How does a small protein grip a surface made mostly of loops, where acidic and basic side chains mingle with oily patches and exposed backbone? Each polar group it buries gives up water and needs a partner in return. The target here is a serine hydrolase FSH domain-containing protein from Candidatus Kaiserbacteria, and the binder is a helical minibinder of 79 residues.

Target sequence: MFNMSKPQIIHIHGGDSFETDKQFYEFLKEREYDPYLPEVQKWKNWIKESVVDTYDYIAPQMPNALNADYNAWVIWFEKLFPYLRDNLTLIGYSLGGGFLLRYLSENKLPVTVSNVHLVAPVVDEKDCEGVGDFKINLNTWSGFKTEPVSLHIWQSVDDPLVPTHHSERFIEKYPKAILHRFTDRGHFFQPEFPELLEELQNPK

Starting binder: MYDYKYDDYESQELRAKLKKIRRELKKALEEGKPVPKETIEEYEKLADELEEIYKKRGLPKMVKFAYEALEKYRKKFGL

Structure prediction before any mutation:
Amino acid sequence: MFNMSKPQIIHIHGGDSFETDKQFYEFLKEREYDPYLPEVQKWKNWIKESVVDTYDYIAPQMPNALNADYNAWVIWFEKLFPYLRDNLTLIGYSLGGGFLLRYLSENKLPVTVSNVHLVAPVVDEKDCEGVGDFKINLNTWSGFKTEPVSLHIWQSVDDPLVPTHHSERFIEKYPKAILHRFTDRGHFFQPEFPELLEELQNPK
Amino acid sequence: MYDYKYDDYESQELRAKLKKIRRELKKALEEGKPVPKETIEEYEKLADELEEIYKKRGLPKMVKFAYEALEKYRKKFGL
């Protein structure tokens, strides 16, 4: 059968993960809640609409994103497996970047992975809150069990939540990564992401 | 017609910057060691910027959390 299916993007959103209920409750008390503003990552929807003709865009709602559990996200992620095709593209944002880093380090996917885009990823808990078990041990990290054809890391110097040393420490262990460094994107809350779109439409 | 010109991403970035500094203020409170004066000045500037956004939206009380954190800090260190 000739395959006419569009290539796939799976987008894993961010979240927070806590060691104790006390830490989680304190997080909730300090979290601002604006019921008039959408809680949606705007560039995600912009990318989805921008690639509608060239990609199948899959963005699963991962369980309990405000107090995430890594093993629960593994279970939910693996429900996608019957629907995956070869040459998969993965996007991970913040905690979702940490999820993909750990998952691809420890597990084989049932399909080949073409490109991975990590946007402001966490790698561990150093100088960063809400990471939980969405981390790798860089001292003992031995590479990916599912190695992508290319790995892109998107960071901004002014990110107030994830320090740039996370991605930089990872790149020391995996120098094949392609770094995209900004100075003014904060934690990537911007409504559009044309640089990412260009890479998605013209993969290397 | 509802006016959407005050986009929420500006407030999200300011909130993230304020959150980072509030973590430092909490640590200072726990350790009894004040942060540099410049840190407090930055925090207050960011809070004022966020306040202007919310005033334009008719929601001036939405910044209360930021000023309460600063007041708690200043009370502890006699500032």

Structures and outcomes alike are computed, so every verdict comes from a prediction and none from an experiment. Each mutant is built on and compared with the parent, the best design so far. Mutations are always in the binder, and the residues they are said to contact are the target's.

Leu59, in a binder loop, rests against the target's Tyr36. What does Leu59Lys do?

Result: The mutation is predicted to be tolerated, with no gain, and the parent stays. Lys59 only grazes Asp34, while the binder moves and its Arg57 loses a salt bridge to that aspartate. The added charge apparently finds no firm partner here.

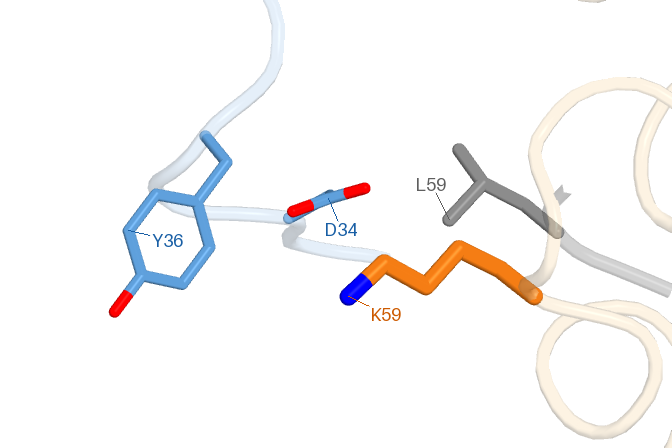
Leu59Lys near Asp34 and Tyr36, with the old side chain gray, the new one orange and target residues blue. Dashes in these pictures mark polar contacts in a single prediction; the text follows the consensus of the predictions, so the two can differ.

Lys5, in the binder's N-terminal loop, has no steady contact with the target. How does Lys5Pro fare?

Result: It ranks about level with the parent and is not kept. The mutant cannot be placed reliably on the target, so the proline's contacts are unknown.

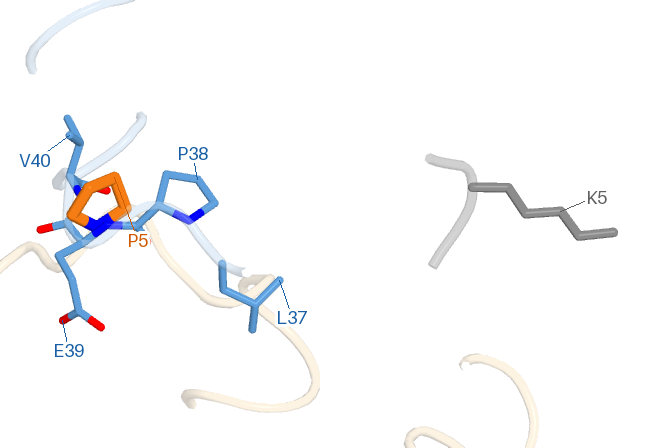
Lys5Pro, laid onto the parent's pose, near target Leu37, Pro38, Glu39 and Val40.

Lys20, on the first helix, lies against Pro160. What follows from Lys20Leu?

Result: The mutant ranks worse, and its placement is uncertain. Leucine might seem a natural neighbor for proline, but lysine may suit this spot by offering a flexible hydrocarbon stem while its charged tip stays in water.

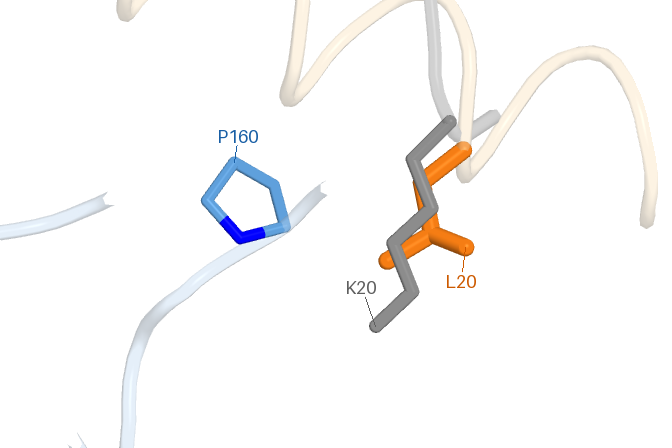
Lys20Leu beside target Pro160.

Lys26 on the first helix grazes Glu30, Arg57 on the second pairs with Asp34 and touches Leu37, and Leu59 meets Tyr36. What happens with Lys26Gln, Arg57Gln and Leu59Trp together?

Result: The set is predicted to diminish binding, and no dependable pose emerges. Removing positive charges near target acids is a plausible cause, though the bulky tryptophan could also contribute.

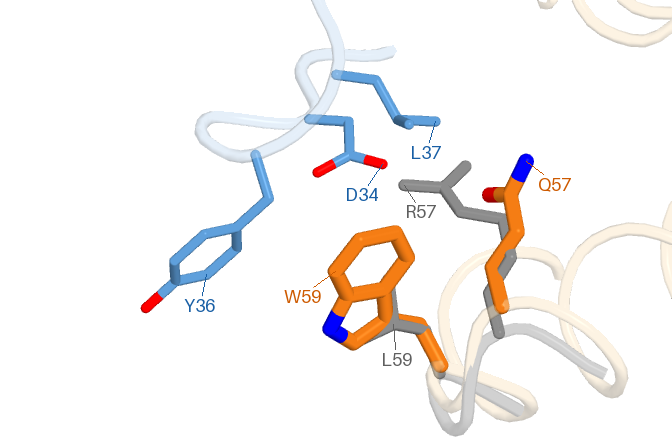
Leu59Trp and Arg57Gln near target Asp34, Tyr36 and Leu37.

Gln12, on the first helix, touches Phe189, while Lys26 and Leu59 still sit by Glu30 and Tyr36. What about Gln12Ser, Lys26Arg and Leu59Lys combined?

Result: This mutant ranks better and becomes the parent. Ser12 keeps the Phe189 contact, Arg26 forms salt bridges with Glu30 and Glu129, and Lys59 pairs with Asp34 while lying along Leu37. The binder settles differently, giving up its Arg57 salt bridge and bringing its Met1 to Gly15, Leu161 and His187. Better charge pairing may help, but this comparison cannot divide the credit.

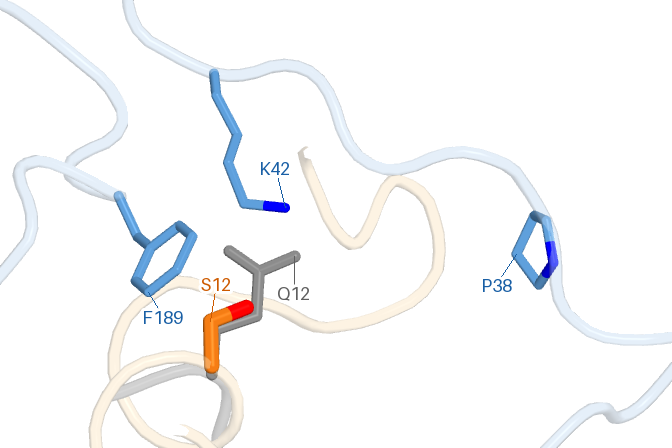
Gln12Ser with target Pro38, Lys42 and Phe189.

In this parent, loop residue Tyr6 lies along Leu37, Pro38 and Glu39. Lys19 on the first helix pairs with Asp16 and touches Leu161, and Lys64 on the third grazes Glu32. How do Tyr6Glu, Lys19Tyr and Lys64Arg perform?

Result: Together they are predicted to be damaging. Glu6 and Arg64 find no lasting partners, Tyr19 meets Phe27, and the binder shifts, losing its Met1 contacts. The loss of an aromatic contact, a salt bridge or both could be responsible.

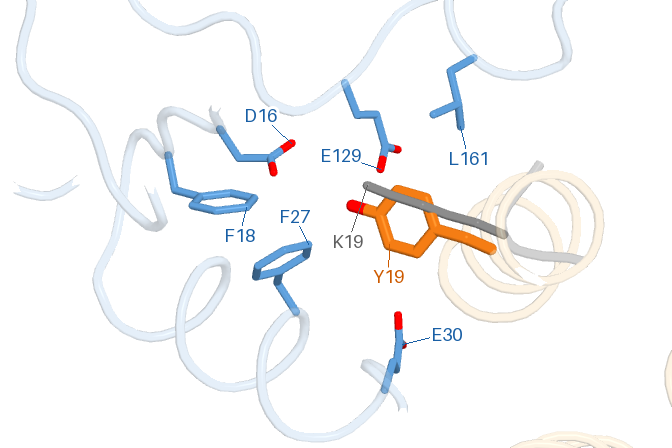
Lys19Tyr among target Asp16, Phe18, Phe27, Glu30 and Leu161.

Loop residue Asp3 pairs with Lys42. Lys5 now pairs with Glu39 and shares a backbone hydrogen bond with Val40, and Arg22 on the first helix pairs with Glu30. What is the effect of Asp3Pro, Lys5Glu and Arg22Val?

Result: The mutant ranks far worse and cannot be positioned with confidence. Every mutation removes a salt-bridging group, and Glu5 would put an acid near the target's Glu39. None can be blamed alone.

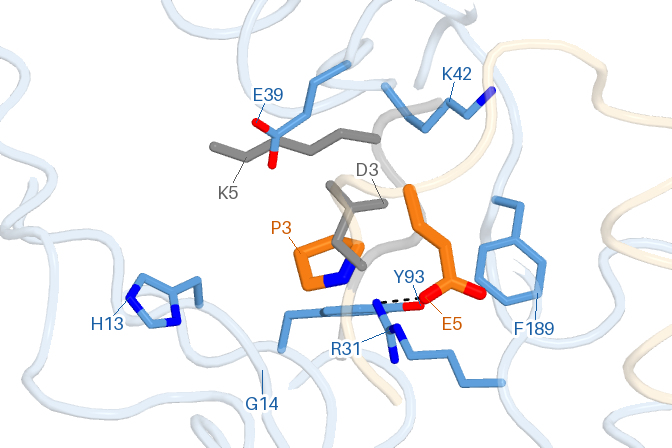
Lys5Glu and Asp3Pro near target Arg31, Glu39 and Lys42.

Met1 hydrogen-bonds through its backbone to Gly15 and Ser94, and nestles against Leu161 and His187. Where does Met1Gln leave the design?

Result: The mutation is predicted to boost binding and is carried forward. Yet Gln1 only brushes Gly14, and binder Tyr4 loses touch with Arg31. The contacts do not explain the gain.

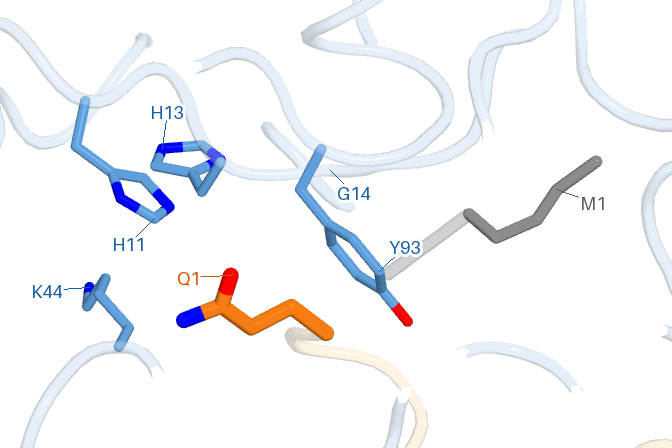
Met1Gln, with the old binder laid onto the new pose, near target His11, His13, Gly14 and Tyr93.

Phe65, on the third helix, leans on Glu30 and hydrogen-bonds through its backbone to Glu32. How does Phe65Trp compare?

Result: It ranks far worse. Trp65 still reaches Glu30, but the hydrogen bond disappears, binder Asp7 comes close to the like-charged Glu32, and the N-terminal loop loses contacts. The larger ring probably disturbs the fit, despite a new salt bridge from binder Arg57 to Glu32.

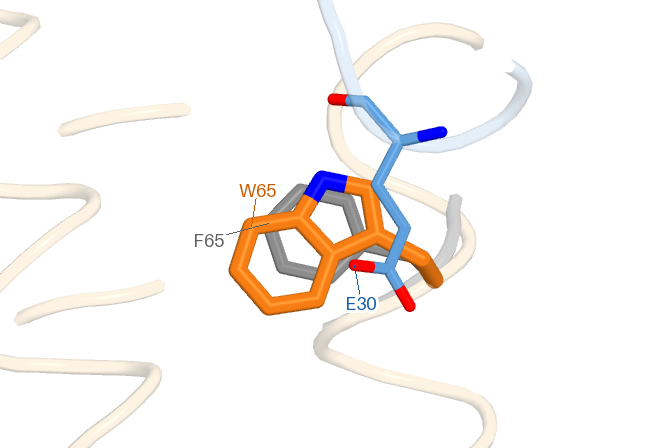
Phe65Trp beside target Glu30, with the old binder laid onto the new pose.

Arg26 spans the target's Glu30 and Glu129. What comes of Arg26Phe?

Result: Predicted binding is greatly diminished, and the mutant has no trustworthy placement. An aromatic ring cannot balance the carboxylates, so this position likely needs a positive charge.

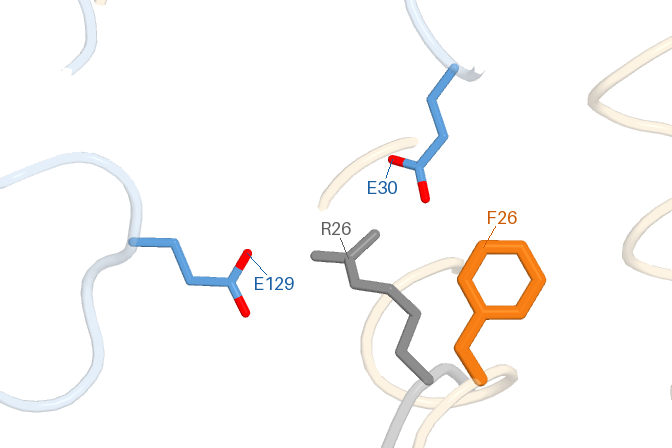
Arg26Phe with target Glu30 and Glu129.

Lys59 pairs with Asp34 and lies along Leu37. What happens when Lys59Leu restores the starting residue?

Result: The reversal is predicted to be highly damaging. Leu59 scarcely reaches Asp34, the salt bridge is gone, and binder Tyr4 and Lys5 lose contacts. Since lysine brought no gain in the starting design, its value seems to depend on a pose that lets it pair with the aspartate.

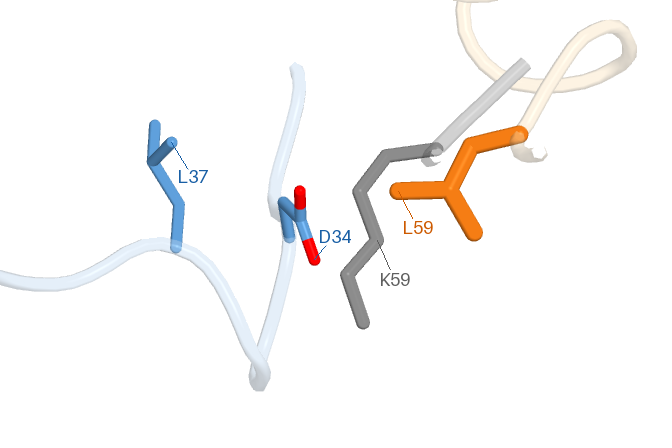
Lys59Leu near target Asp34 and Leu37.

Ser12 sits against Phe189. How does Ser12Leu turn out?

Result: The mutant ranks far below the parent. Leu12 touches Val40 as well as Phe189, but the binder moves, and its Tyr4 and Lys5 lose their hold on Lys42, Phe189 and Glu39. A larger, branched side chain may crowd the space that the N-terminal loop needs.

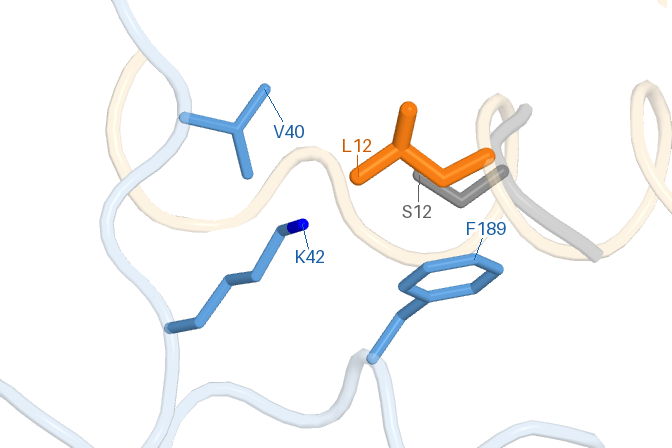
Ser12Leu among target Val40, Lys42 and Phe189.

Glu13, on the first helix, contacts Gly186 and Phe189 and hydrogen-bonds to the backbone of His187. What does Glu13Asp change?

Result: It is predicted to diminish binding sharply. Asp13 makes only glancing contact and loses the hydrogen bond, while binder Tyr4 and Tyr6 also lose contacts. The charge is unchanged, so the shorter reach is the likely problem.

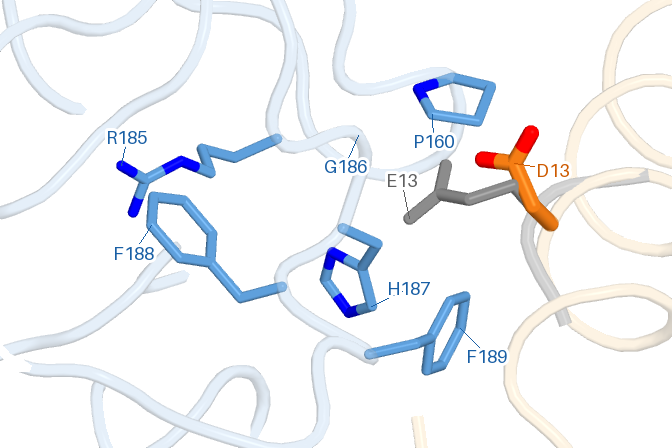
Glu13Asp beside target Gly186, His187 and Phe189.

Loop residue Asp8 grazes Val40. On the first helix, Ala16 fits against Pro160, Leu161 and Phe189, and Lys20 against Pro160. How do Asp8Thr, Ala16Leu and Lys20Arg fare together?

Result: They rank far worse, with no reliable pose. Leucine may be too large for the spot that alanine fills, although the other mutations cannot be cleared.

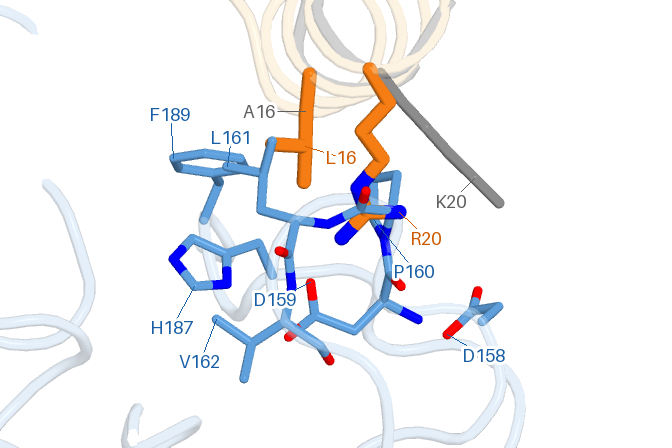
Ala16Leu and Lys20Arg, laid onto the parent's pose, near target Pro160, Leu161 and Phe189.

Met62, on the third helix, rests on Glu32 and Leu37. What is the outcome of Met62Gln?

Result: This mutation is predicted to be very damaging. Gln62 just skims Glu32 and leaves Leu37, and binder Tyr4 and Tyr6 lose contacts. The side chains are similar in length, which suggests that methionine's nonpolar character matters here.

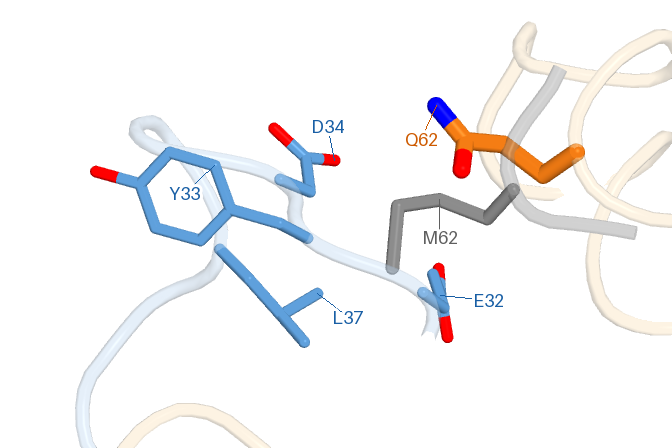
Met62Gln with target Glu32, Tyr33, Asp34 and Leu37.

Asp3 now touches Phe27 and pairs with Arg31, while Lys5 meets Glu39 and the Val40 backbone. Tyr9, on the first helix, hydrogen-bonds to the Asp184 backbone and lies against Phe189 and Gln190. What do Asp3Trp, Lys5His and Tyr9Gly do?

Result: The combination ranks far worse and leaves the pose unresolved. It removes a salt bridge and an aromatic ring, and puts flexible glycine in a helix. Any of these could hurt.

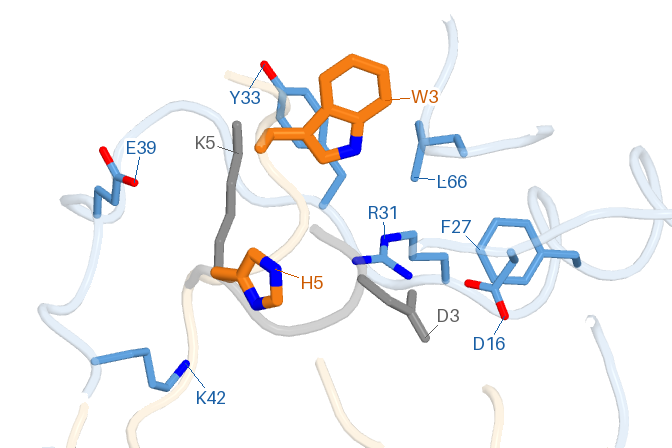
Lys5His and Asp3Trp near target Phe27, Arg31, Glu39 and Lys42.

Lys5 still touches Glu39 and shares its backbone hydrogen bond with Val40. How does Lys5Pro fare in the present parent?

Result: It is predicted to be advantageous, and the mutant becomes the parent. Pro5 preserves both interactions. Binder Tyr4 leaves Phe189 for Arg31 and Glu32, hydrogen-bonding to the latter's backbone, while binder Tyr6 and Ala16 release Pro38 and Pro160. Proline may stiffen a loop that now engages the target, which could explain why it did nothing in the starting design, where position 5 had no steady contact.

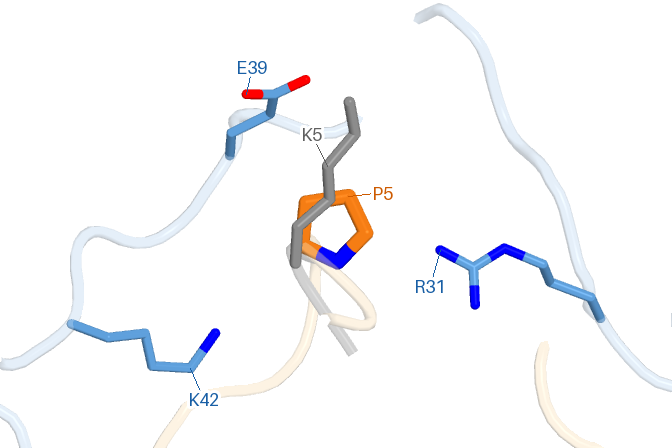
Lys5Pro near target Arg31, Glu39 and Lys42.

Loop residue Tyr4 lies against Arg31 and Glu32 and hydrogen-bonds to the Glu32 backbone. What follows from Tyr4Leu?

Result: The mutant ranks far worse. Leu4 keeps only the Arg31 contact, and binder Asp3 and Tyr9 lose hydrogen bonds, although binder Asp7 gains a salt bridge to Arg31. Leucine offers neither a flat ring nor a hydroxyl, and probably anchors the loop less well.

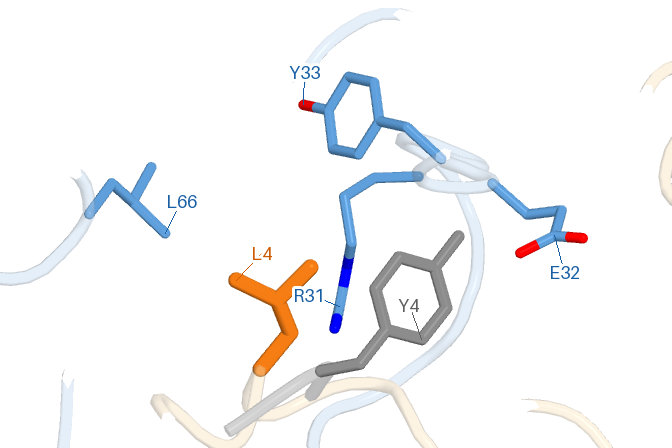
Tyr4Leu among target Arg31, Glu32, Tyr33 and Leu66.

The best design carries Met1Gln, Lys5Pro, Gln12Ser, Lys26Arg and Leu59Lys. It ranks far better than the start, and its interface is predicted with confidence.

Final binder: QYDYPYDDYESSELRAKLKKIRRELRKALEEGKPVPKETIEEYEKLADELEEIYKKRGKPKMVKFAYEALEKYRKKFGL

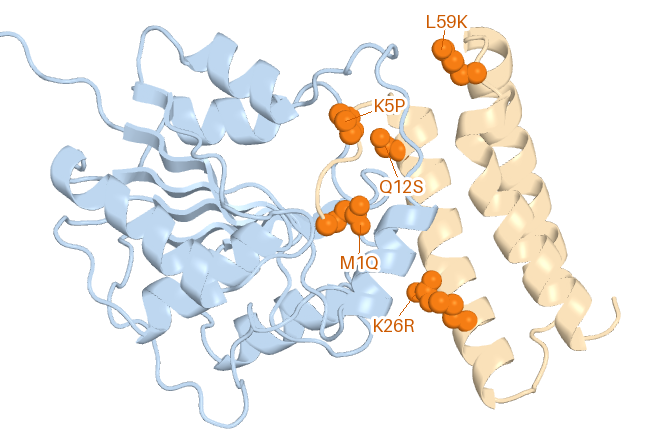
The final complex, with the target pale blue, the binder pale orange and side chains that differ from the start as orange spheres.

What, then, does this target want? The predictions favor an N-terminal loop held by backbone hydrogen bonds to the target's Gly15, Arg31, Val40 and Lys42. Within it, they prefer tyrosine at 4 and, once the loop is engaged, proline at 5. Glutamine is favored at 1, and in the final model it reaches Gly15, Ser94, Leu161 and His187, as methionine once did. Binder Tyr2, Asp3 and Tyr6 also contribute contacts, but none is tested alone.

Along the first helix, the predictions favor a small residue at 12 against the target's Phe189, and perhaps at 16 too, with Tyr9 lying alongside. They prefer lysine to leucine at 20, and glutamate to aspartate at 13, although Glu13 is not among the final model's contacts.

The target's acids are best met by positive side chains, above all Arg26 for Glu30 and Glu129, and Lys59 for Asp34. Binder Lys19 and Arg22 add pairs with Asp16 and Glu30. On the third helix, nonpolar Met62 and Phe65 cover the stretch from target Glu30 to Leu37.

The predictions disfavor replacing these salt bridges with oily groups, adding bulk at 12 or 65, and putting polar glutamine at 62. They also favor retesting a neutral mutation after the pose has changed, since both Lys59 and Pro5 help only in a later parent.